Student: The target is a GH25 family lysozyme from Lactobacillaceae: MAREIVIDLANYQANLSVQDYKKIGAKYAIVKTSENTNYVNECAKALVNRSALGGVKGFAFYHFGRFHNDGDAVKEAKYFIKNAEKLFNVKKNTLLILDAEIKDMPTSSVITFLNEIRKAGYKSGFYTYKYLLDGFNLKKSSHIWIYSG
The starting antibody Fv, with heavy (HC) and light (LC) chains each numbered sequentially, is: VH: DVQLQESGPSLVKPSQTLSLTCSVTGDVGSLFIWSWIRKFPGNRLEYMGYVNDSGNEEYNPSLKSRISITRDTSKNQYYLDLNSVTTEDTATYYCANMLDDYWGQGTLVTVSA VL: DIVLTQSPATLSVTPGNSVSLSCRASQSIQKDLHWYQQKSHESPRLLIKFAKERESGIPSRFSGSGSGTDFTLSINSVETEDFGMYFCQQLYDMPLTFGGGTKLEIK

Modelled complex:
Amino acid sequence: MAREIVIDLANYQANLSVQDYKKIGAKYAIVKTSENTNYVNECAKALVNRSALGGVKGFAFYHFGRFHNDGDAVKEAKYFIKNAEKLFNVKKNTLLILDAEIKDMPTSSVITFLNEIRKAGYKSGFYTYKYLLDGFNLKKSSHIWIYSG
Amino acid sequence: DVQLQESGPSLVKPSQTLSLTCSVTGDVGSLFIWSWIRKFPGNRLEYMGYVNDSGNEEYNPSLKSRISITRDTSKNQYYLDLNSVTTEDTATYYCANMLDDYWGQGTLVTVSA
Amino acid sequence: DIVLTQSPATLSVTPGNSVSLSCRASQSIQKDLHWYQQKSHESPRLLIKFAKERESGIPSRFSGSGSGTDFTLSINSVETEDFGMYFCQQLYDMPLTFGGGTKLEIK
Repeated sequence: MAREIVIDLANYQANLSVQDYKKIGAKYAIVKTSENTNYVNECAKALVNRSALGGVKGFAFYHFGRFHNDGDAVKEAKYFIKNAEKLFNVKKNTLLILDAEIKDMPTSSVITFLNEIRKAGYKSGFYTYKYLLDGFNLKKSSHIWIYSG
Repeated sequence: DVQLQESGPSLVKPSQTLSLTCSVTGDVGSLFIWSWIRKFPGNRLEYMGYVNDSGNEEYNPSLKSRISITRDTSKNQYYLDLNSVTTEDTATYYCANMLDDYWGQGTLVTVSA
Repeated sequence: DIVLTQSPATLSVTPGNSVSLSCRASQSIQKDLHWYQQKSHESPRLLIKFAKERESGIPSRFSGSGSGTDFTLSINSVETEDFGMYFCQQLYDMPLTFGGGTKLEIK
């Protein structure tokens, strides 16, 4: 059974060439869009363009979360949605992912963020380090689950 | 086997919108990047932009907000709209999937009064 | 925009001789360079992709070399069907750009 390769793209991958993407053979990419309420990945369009020329045919987008309460979670979710829509013309049901890597991010605020994504008509996902995963009290959720071990 | 064919007007007046269609036939399942390229008198080639099946679009900044490339997968077609044309837009226009080396035959569009 | 400068603009050659066509990029494009041939009244034809990879069906007398900013298309023992225009194209950054072309003509 063949497995499809998914590549995580942030500004650190800005120097990968089209040939590099061809050699990697990734079919899907998860592209950093924004962080907090004051950062947009300036490389995001180039990352999408170069990876697509290199054979990537499916895209999801992520936001690096910096919130510690529900109010800030809503602000960051809206910032993420606005920038994803502006930069990529995302279609409904596109997967938008919260990158939850900071310590002490409240579970209620994570859920609030993900619900804002779903209210906007997108699929929501959650990404965190394995050692942080047990610190989140995740109840039953319809959100797509992703982690890095 | 894939074939691309441009269609549209051969003569457009200045200030009008140039609209072209690329009709695609054959096994298109592996194709993803839907491009327009033009060749000016004097053999200069210009990449105009693309749209892909994920909805991403990129345009040459030299065309600014004058250009739109759209795709209708149900008709196996994609389109070029170039607004506010001038005589400098006179060129042979190609639709292409360059990575797989599929090109239309090209269509000459003349912009003149 | 990444500028591709092709030289010479015109190259006259007697069939049977070998030639080299130059393409120089204004910044590194690594190996993201394609070479096209275009004959009169025809669409471009891909010869070499990613600087060095000959496209299927292209004769072995065509070869590409280079990386970064300096690239070369070589044609060993030019044949009469090889005359026409040759363009390089970079795929590294948008907008994608073409070189100005080299016309290969009979001497």

Tutor: All structures and binding effects here are computed predictions rather than measurements.

Student: What does HC asparagine 56 to leucine do?

Tutor: It is predicted to strengthen binding and becomes the reference, the design we build on and compare against. Asparagine rests against target Val48, while leucine also reaches Phe59. A nonpolar side chain probably suits this hydrophobic patch, outweighing a lost hydrogen bond between HC Glu58 and target Asn49.

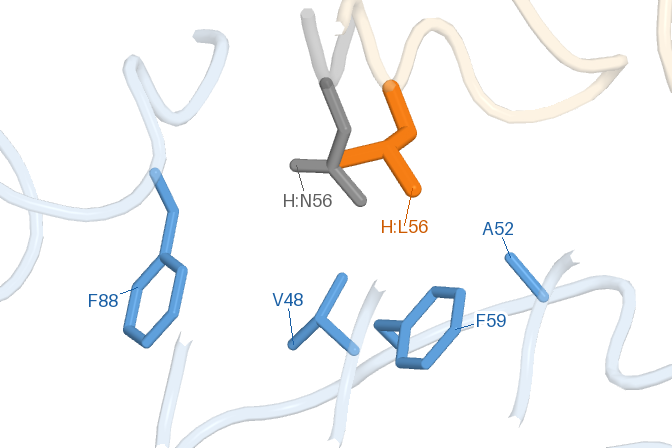
HC asparagine 56 (gray) to leucine (orange), with target Val48 and Phe59 (blue). Each close-up shows one of several predicted models, with close polar atoms joined by dashes; some don't hold up in repeat predictions, and the text doesn't count them.

Student: And HC glycine 55 to arginine, with LC aspartate 32 to arginine, phenylalanine 50 to tyrosine and leucine 96 to alanine?

Tutor: That ranks far lower, with no reliable pose. Arginine cannot accept the hydrogen bonds LC Asp32 receives from the target's Val18 and Gln19 backbone, but any of these substitutions could contribute.

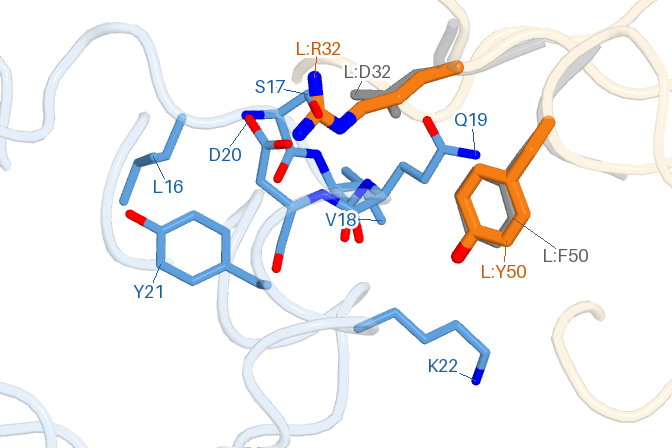
LC aspartate 32 to arginine and phenylalanine 50 to tyrosine, overlaid on the reference pose near target Val18 and Gln19.

Student: HC glycine 29 to serine?

Tutor: The ranking hardly moves. Neither residue makes lasting contact with the target.

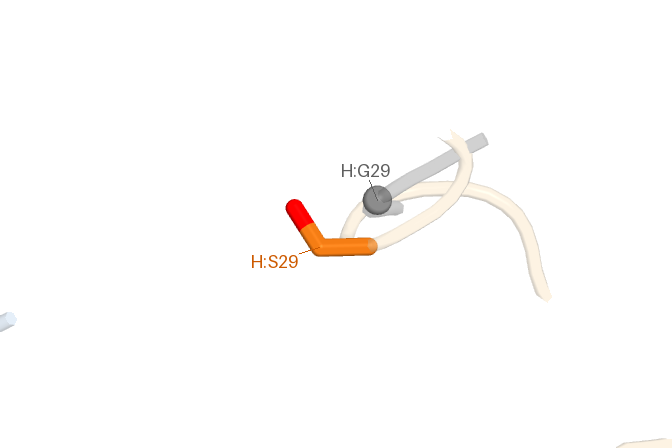
HC glycine 29 to serine, with no target residue nearby.

Student: What about LC tyrosine 92 to valine?

Tutor: It is predicted to weaken binding. Its backbone still hydrogen-bonds to target Arg50, but the ring's packing against Ser17 and Arg50 disappears. LC Lys31 and Met94 also lose contact with target Gln19 and Asn49, respectively, so the cost may be spread out.

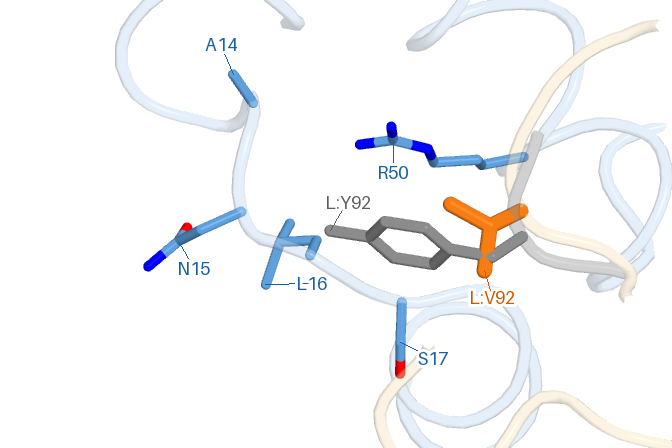
LC tyrosine 92 to valine, beside target Ser17 and Arg50.

Student: HC leucine 99 to valine?

Tutor: It ranks about level. Valine keeps the hydrophobic contact with target Leu53, although HC Ile33 loses its own.

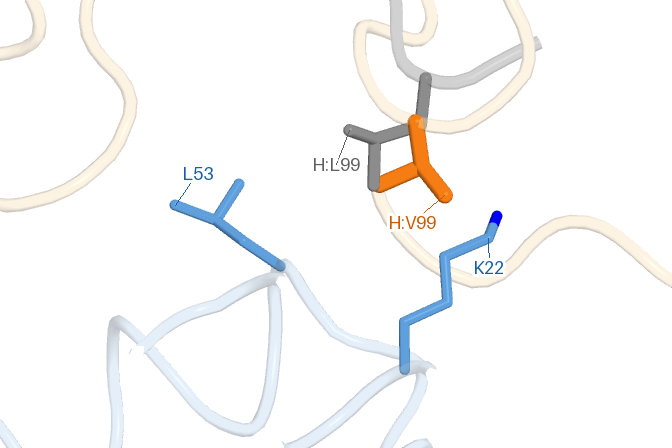
HC leucine 99 to valine, near target Lys22 and Leu53.

Student: Suppose a step combines HC tyrosine 50 to arginine with LC aspartate 32 to glutamate, glutamate 53 to arginine and tyrosine 92 to phenylalanine?

Tutor: Binding is predicted to weaken greatly, and the pose is uncertain. In the reference, HC Tyr50 hydrogen-bonds to target Asn49, and LC Glu53 to target Gln19. Long, positive arginines might disrupt both, but neither is tested alone.

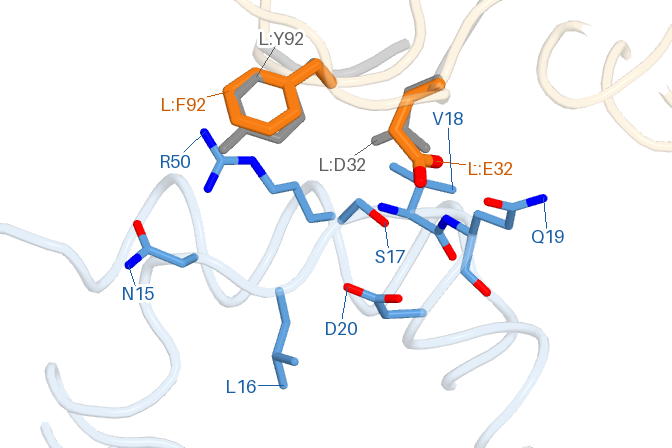
LC aspartate 32 to glutamate and tyrosine 92 to phenylalanine, overlaid on the reference pose near target Ser17 and Arg50.

Student: HC serine 54 to aspartate, with LC lysine 31 to leucine, phenylalanine 50 to leucine and leucine 96 to valine?

Tutor: It ranks far lower. It removes the LC Phe50 ring lying across target Val18, Gln19 and Lys22, and puts a charge where HC Ser54 hydrogen-bonds to the target's Lys57 backbone. Without a dependable pose, the cause stays open.

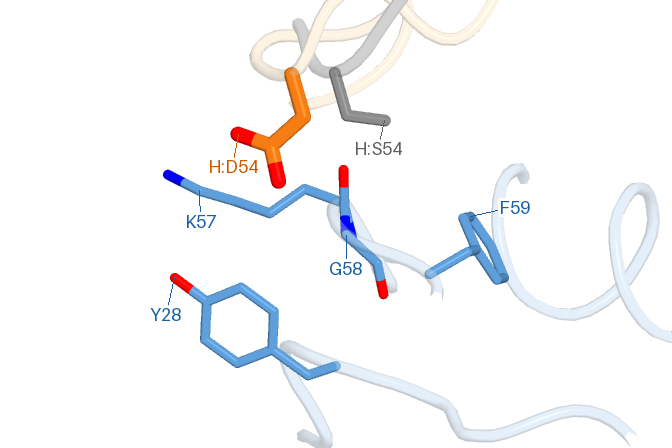
HC serine 54 to aspartate, near target Lys57 and Phe59.

Student: HC leucine 31 to isoleucine?

Tutor: Predicted binding is essentially unchanged, and neither side chain steadily engages the target.

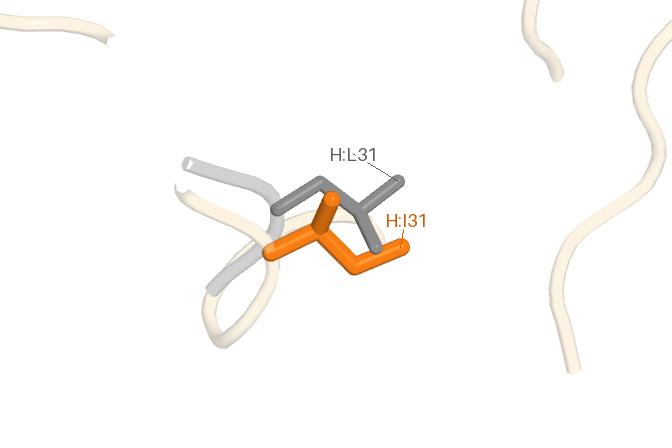
HC leucine 31 to isoleucine, with no target residue nearby.

Student: How about HC phenylalanine 32 to aspartate, leucine 56 to valine and glutamate 58 to threonine, plus LC phenylalanine 50 to serine?

Tutor: This ranks much lower, and the pose shifts. HC Val56 loses the target's Val48 and Phe59 patch, HC Thr58 loses the salt bridge to target Lys45, and LC Ser50 only grazes target Ser17. HC Asp32 and Asp100 gain salt bridges to target Lys57 and Lys22, respectively, apparently too little compensation.

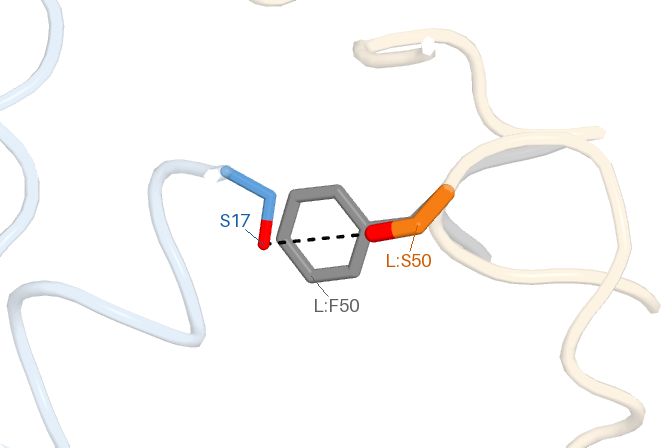
LC phenylalanine 50 to serine near target Ser17, with the reference overlaid on the new pose.

Student: HC isoleucine 33 to glycine, serine 54 to valine and glycine 55 to isoleucine, with LC aspartate 93 to valine?

Tutor: The rank is about the same. HC Ile33's packing against target Ala52 and Leu53 goes, as does LC Asp93's salt bridge to target Arg50. HC Val54 trades serine's hydrogen bond for hydrophobic contact with target Phe59, which may offset the losses.

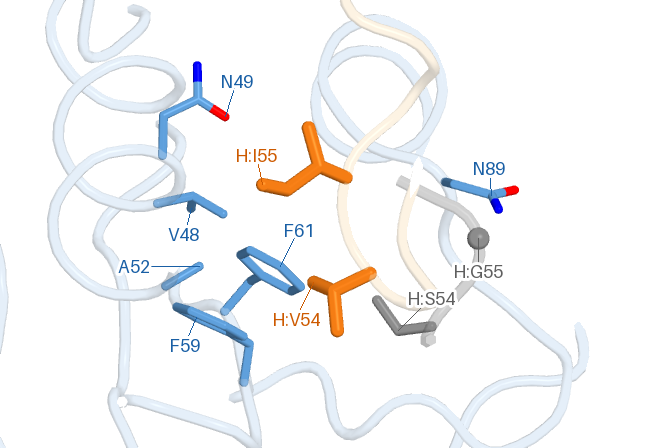
HC serine 54 to valine and glycine 55 to isoleucine near target Phe59 and Asn89, with the reference overlaid on the new pose.

Student: And HC glutamate 58 to histidine, with LC phenylalanine 50 to threonine, methionine 94 to asparagine and leucine 96 to methionine?

Tutor: Together they are predicted to weaken binding sharply, leaving no trustworthy pose. Losing the acid facing target Lys45 and the ring covering target Val18 could matter, but the effects cannot be separated.

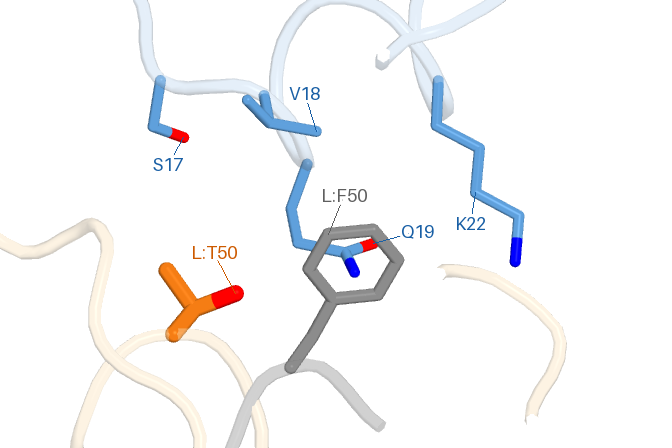
LC phenylalanine 50 to threonine, near target Val18, Gln19 and Lys22.

Student: HC serine 30 to asparagine and isoleucine 33 to valine, with LC glutamine 30 to lysine and lysine 31 to asparagine?

Tutor: That roughly ties with the reference, which stays. The shorter HC Val33 only brushes target Ala52 and Leu53. LC Lys30 preserves glutamine's contacts with target Asn15 and Ser17, and LC Asn31 swaps packing for a hydrogen bond at target Gln19.

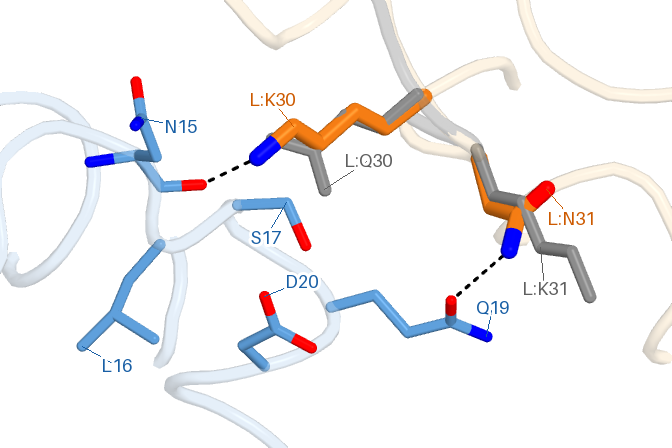
LC glutamine 30 to lysine and lysine 31 to asparagine, near target Asn15, Ser17 and Gln19.

Student: What of HC serine 30 to aspartate, isoleucine 33 to valine and asparagine 52 to histidine, with LC glutamine 30 to lysine?

Tutor: This step ranks higher and becomes the reference. HC Asn52 scarcely reaches the target, whereas histidine sits against target Ala52, Lys57 and Phe59 and hydrogen-bonds to the Val56 backbone. HC Ser54 loses its hydrogen bond, and HC Asp30 makes no stable contact. Since the valine and lysine also appear in the preceding tie, histidine's larger, polar ring is the likeliest explanation, though no step isolates it.

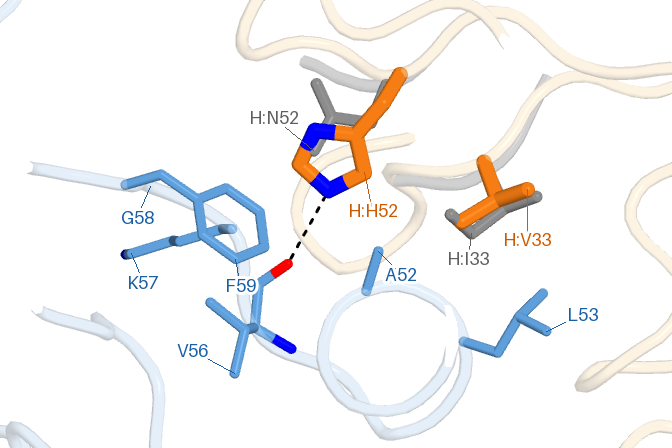
HC asparagine 52 to histidine and isoleucine 33 to valine, near target Ala52, Val56 and Phe59.

Student: On this reference, what does HC leucine 31 to isoleucine do?

Tutor: It leaves the rank much as it is. The position still has no steady partner on the target.

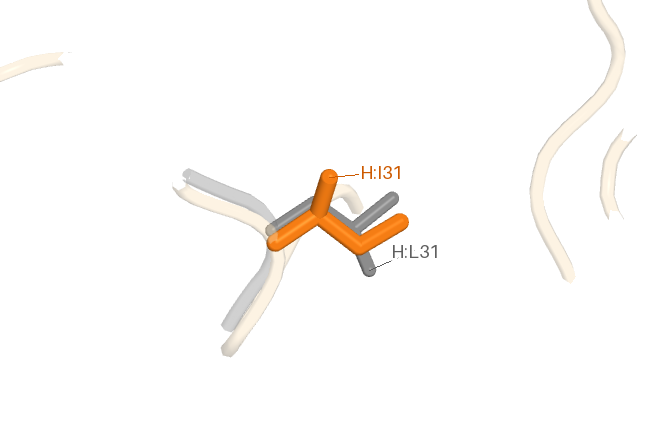
HC leucine 31 to isoleucine, with no target residue in range.

Student: And HC glycine 29 to serine?

Tutor: Predicted binding holds level, with serine adding no lasting contact.

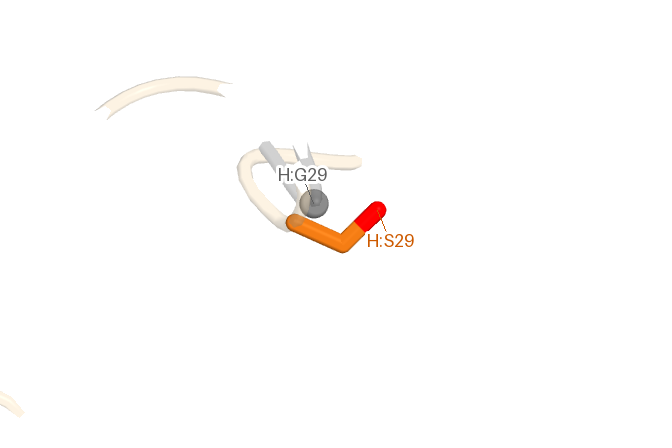
HC glycine 29 to serine, with no target residue in range.

Student: HC glutamate 58 to aspartate, with LC aspartate 32 to serine, leucine 91 to proline and leucine 96 to tyrosine?

Tutor: It ranks far lower. The shorter HC Asp58 hydrogen-bonds to target Asn49 but lacks the Lys45 salt bridge, and LC Ser32 loses the bonds to the target backbone. LC Tyr96 still meets target Leu53, while HC Leu99 no longer does. These losses plausibly add up.

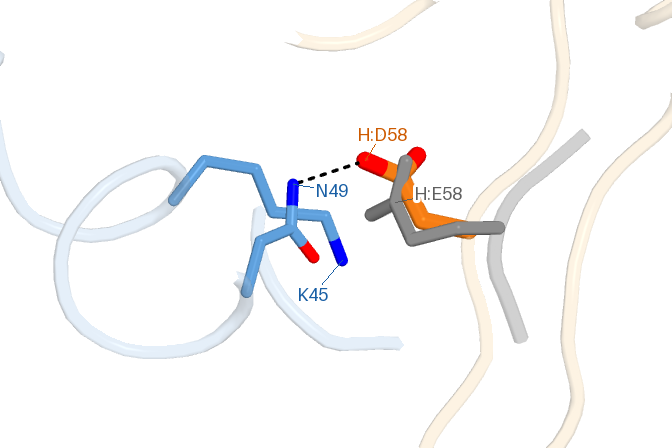
HC glutamate 58 to aspartate, beside target Lys45 and Asn49.

Student: What about LC lysine 30 to glycine, aspartate 32 to glutamate, phenylalanine 50 to tryptophan and tyrosine 92 to serine?

Tutor: It ranks about the same, so the reference stands. LC Glu32 keeps the bonds to the target backbone and adds one to Ser17, while LC Trp50 covers the same residues as phenylalanine. They may compensate for the contacts lost at LC Gly30 and Ser92.

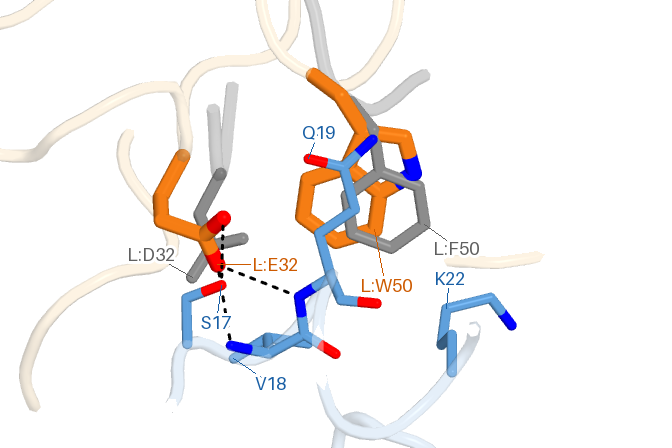
LC aspartate 32 to glutamate and phenylalanine 50 to tryptophan, near target Ser17, Val18, Gln19 and Lys22.

Student: Which design ranks highest overall?

Tutor: The one carrying HC Asp30, Val33, His52 and Leu56 with LC Lys30. It ranks far higher than the start and has a confidently predicted interface: VH: DVQLQESGPSLVKPSQTLSLTCSVTGDVGDLFVWSWIRKFPGNRLEYMGYVHDSGLEEYNPSLKSRISITRDTSKNQYYLDLNSVTTEDTATYYCANMLDDYWGQGTLVTVSA VL: DIVLTQSPATLSVTPGNSVSLSCRASQSIKKDLHWYQQKSHESPRLLIKFAKERESGIPSRFSGSGSGTDFTLSINSVETEDFGMYFCQQLYDMPLTFGGGTKLEIK

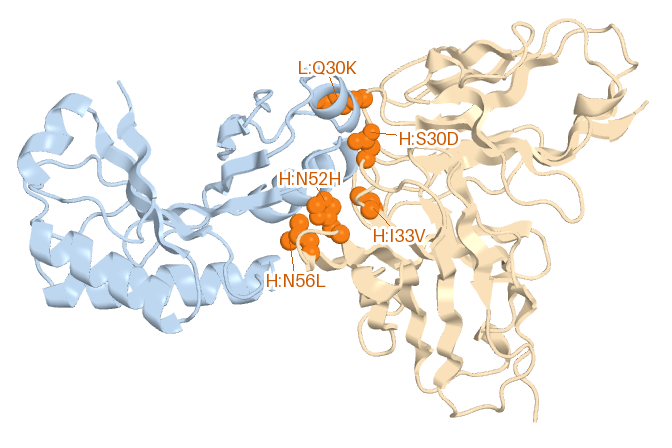
The final complex, with the target pale blue, the binder pale orange and the substituted side chains as orange spheres.

Student: So what does this target want from a binder?

Tutor: The predictions favor a hydrophobic HC Leu56 against target Val48 and Phe59, probably helped by the polar ring of HC His52. They also favor the long acid HC Glu58 for target Lys45, hydrogen-bonding HC Tyr50 for target Asn49, and aliphatic side chains at HC 99 and LC 96 around target Leu53.

Along target Ser17 to Lys22, they favor an acid at LC 32 and phenylalanine or tryptophan at LC 50. LC Tyr92 is worth keeping, since valine alone ranks lower, although serine is tolerated in one combination.

They argue against combinations that shrink LC Phe50, remove the acid at LC 32, or replace HC Glu58 or LC Leu96, though the individual costs remain unknown.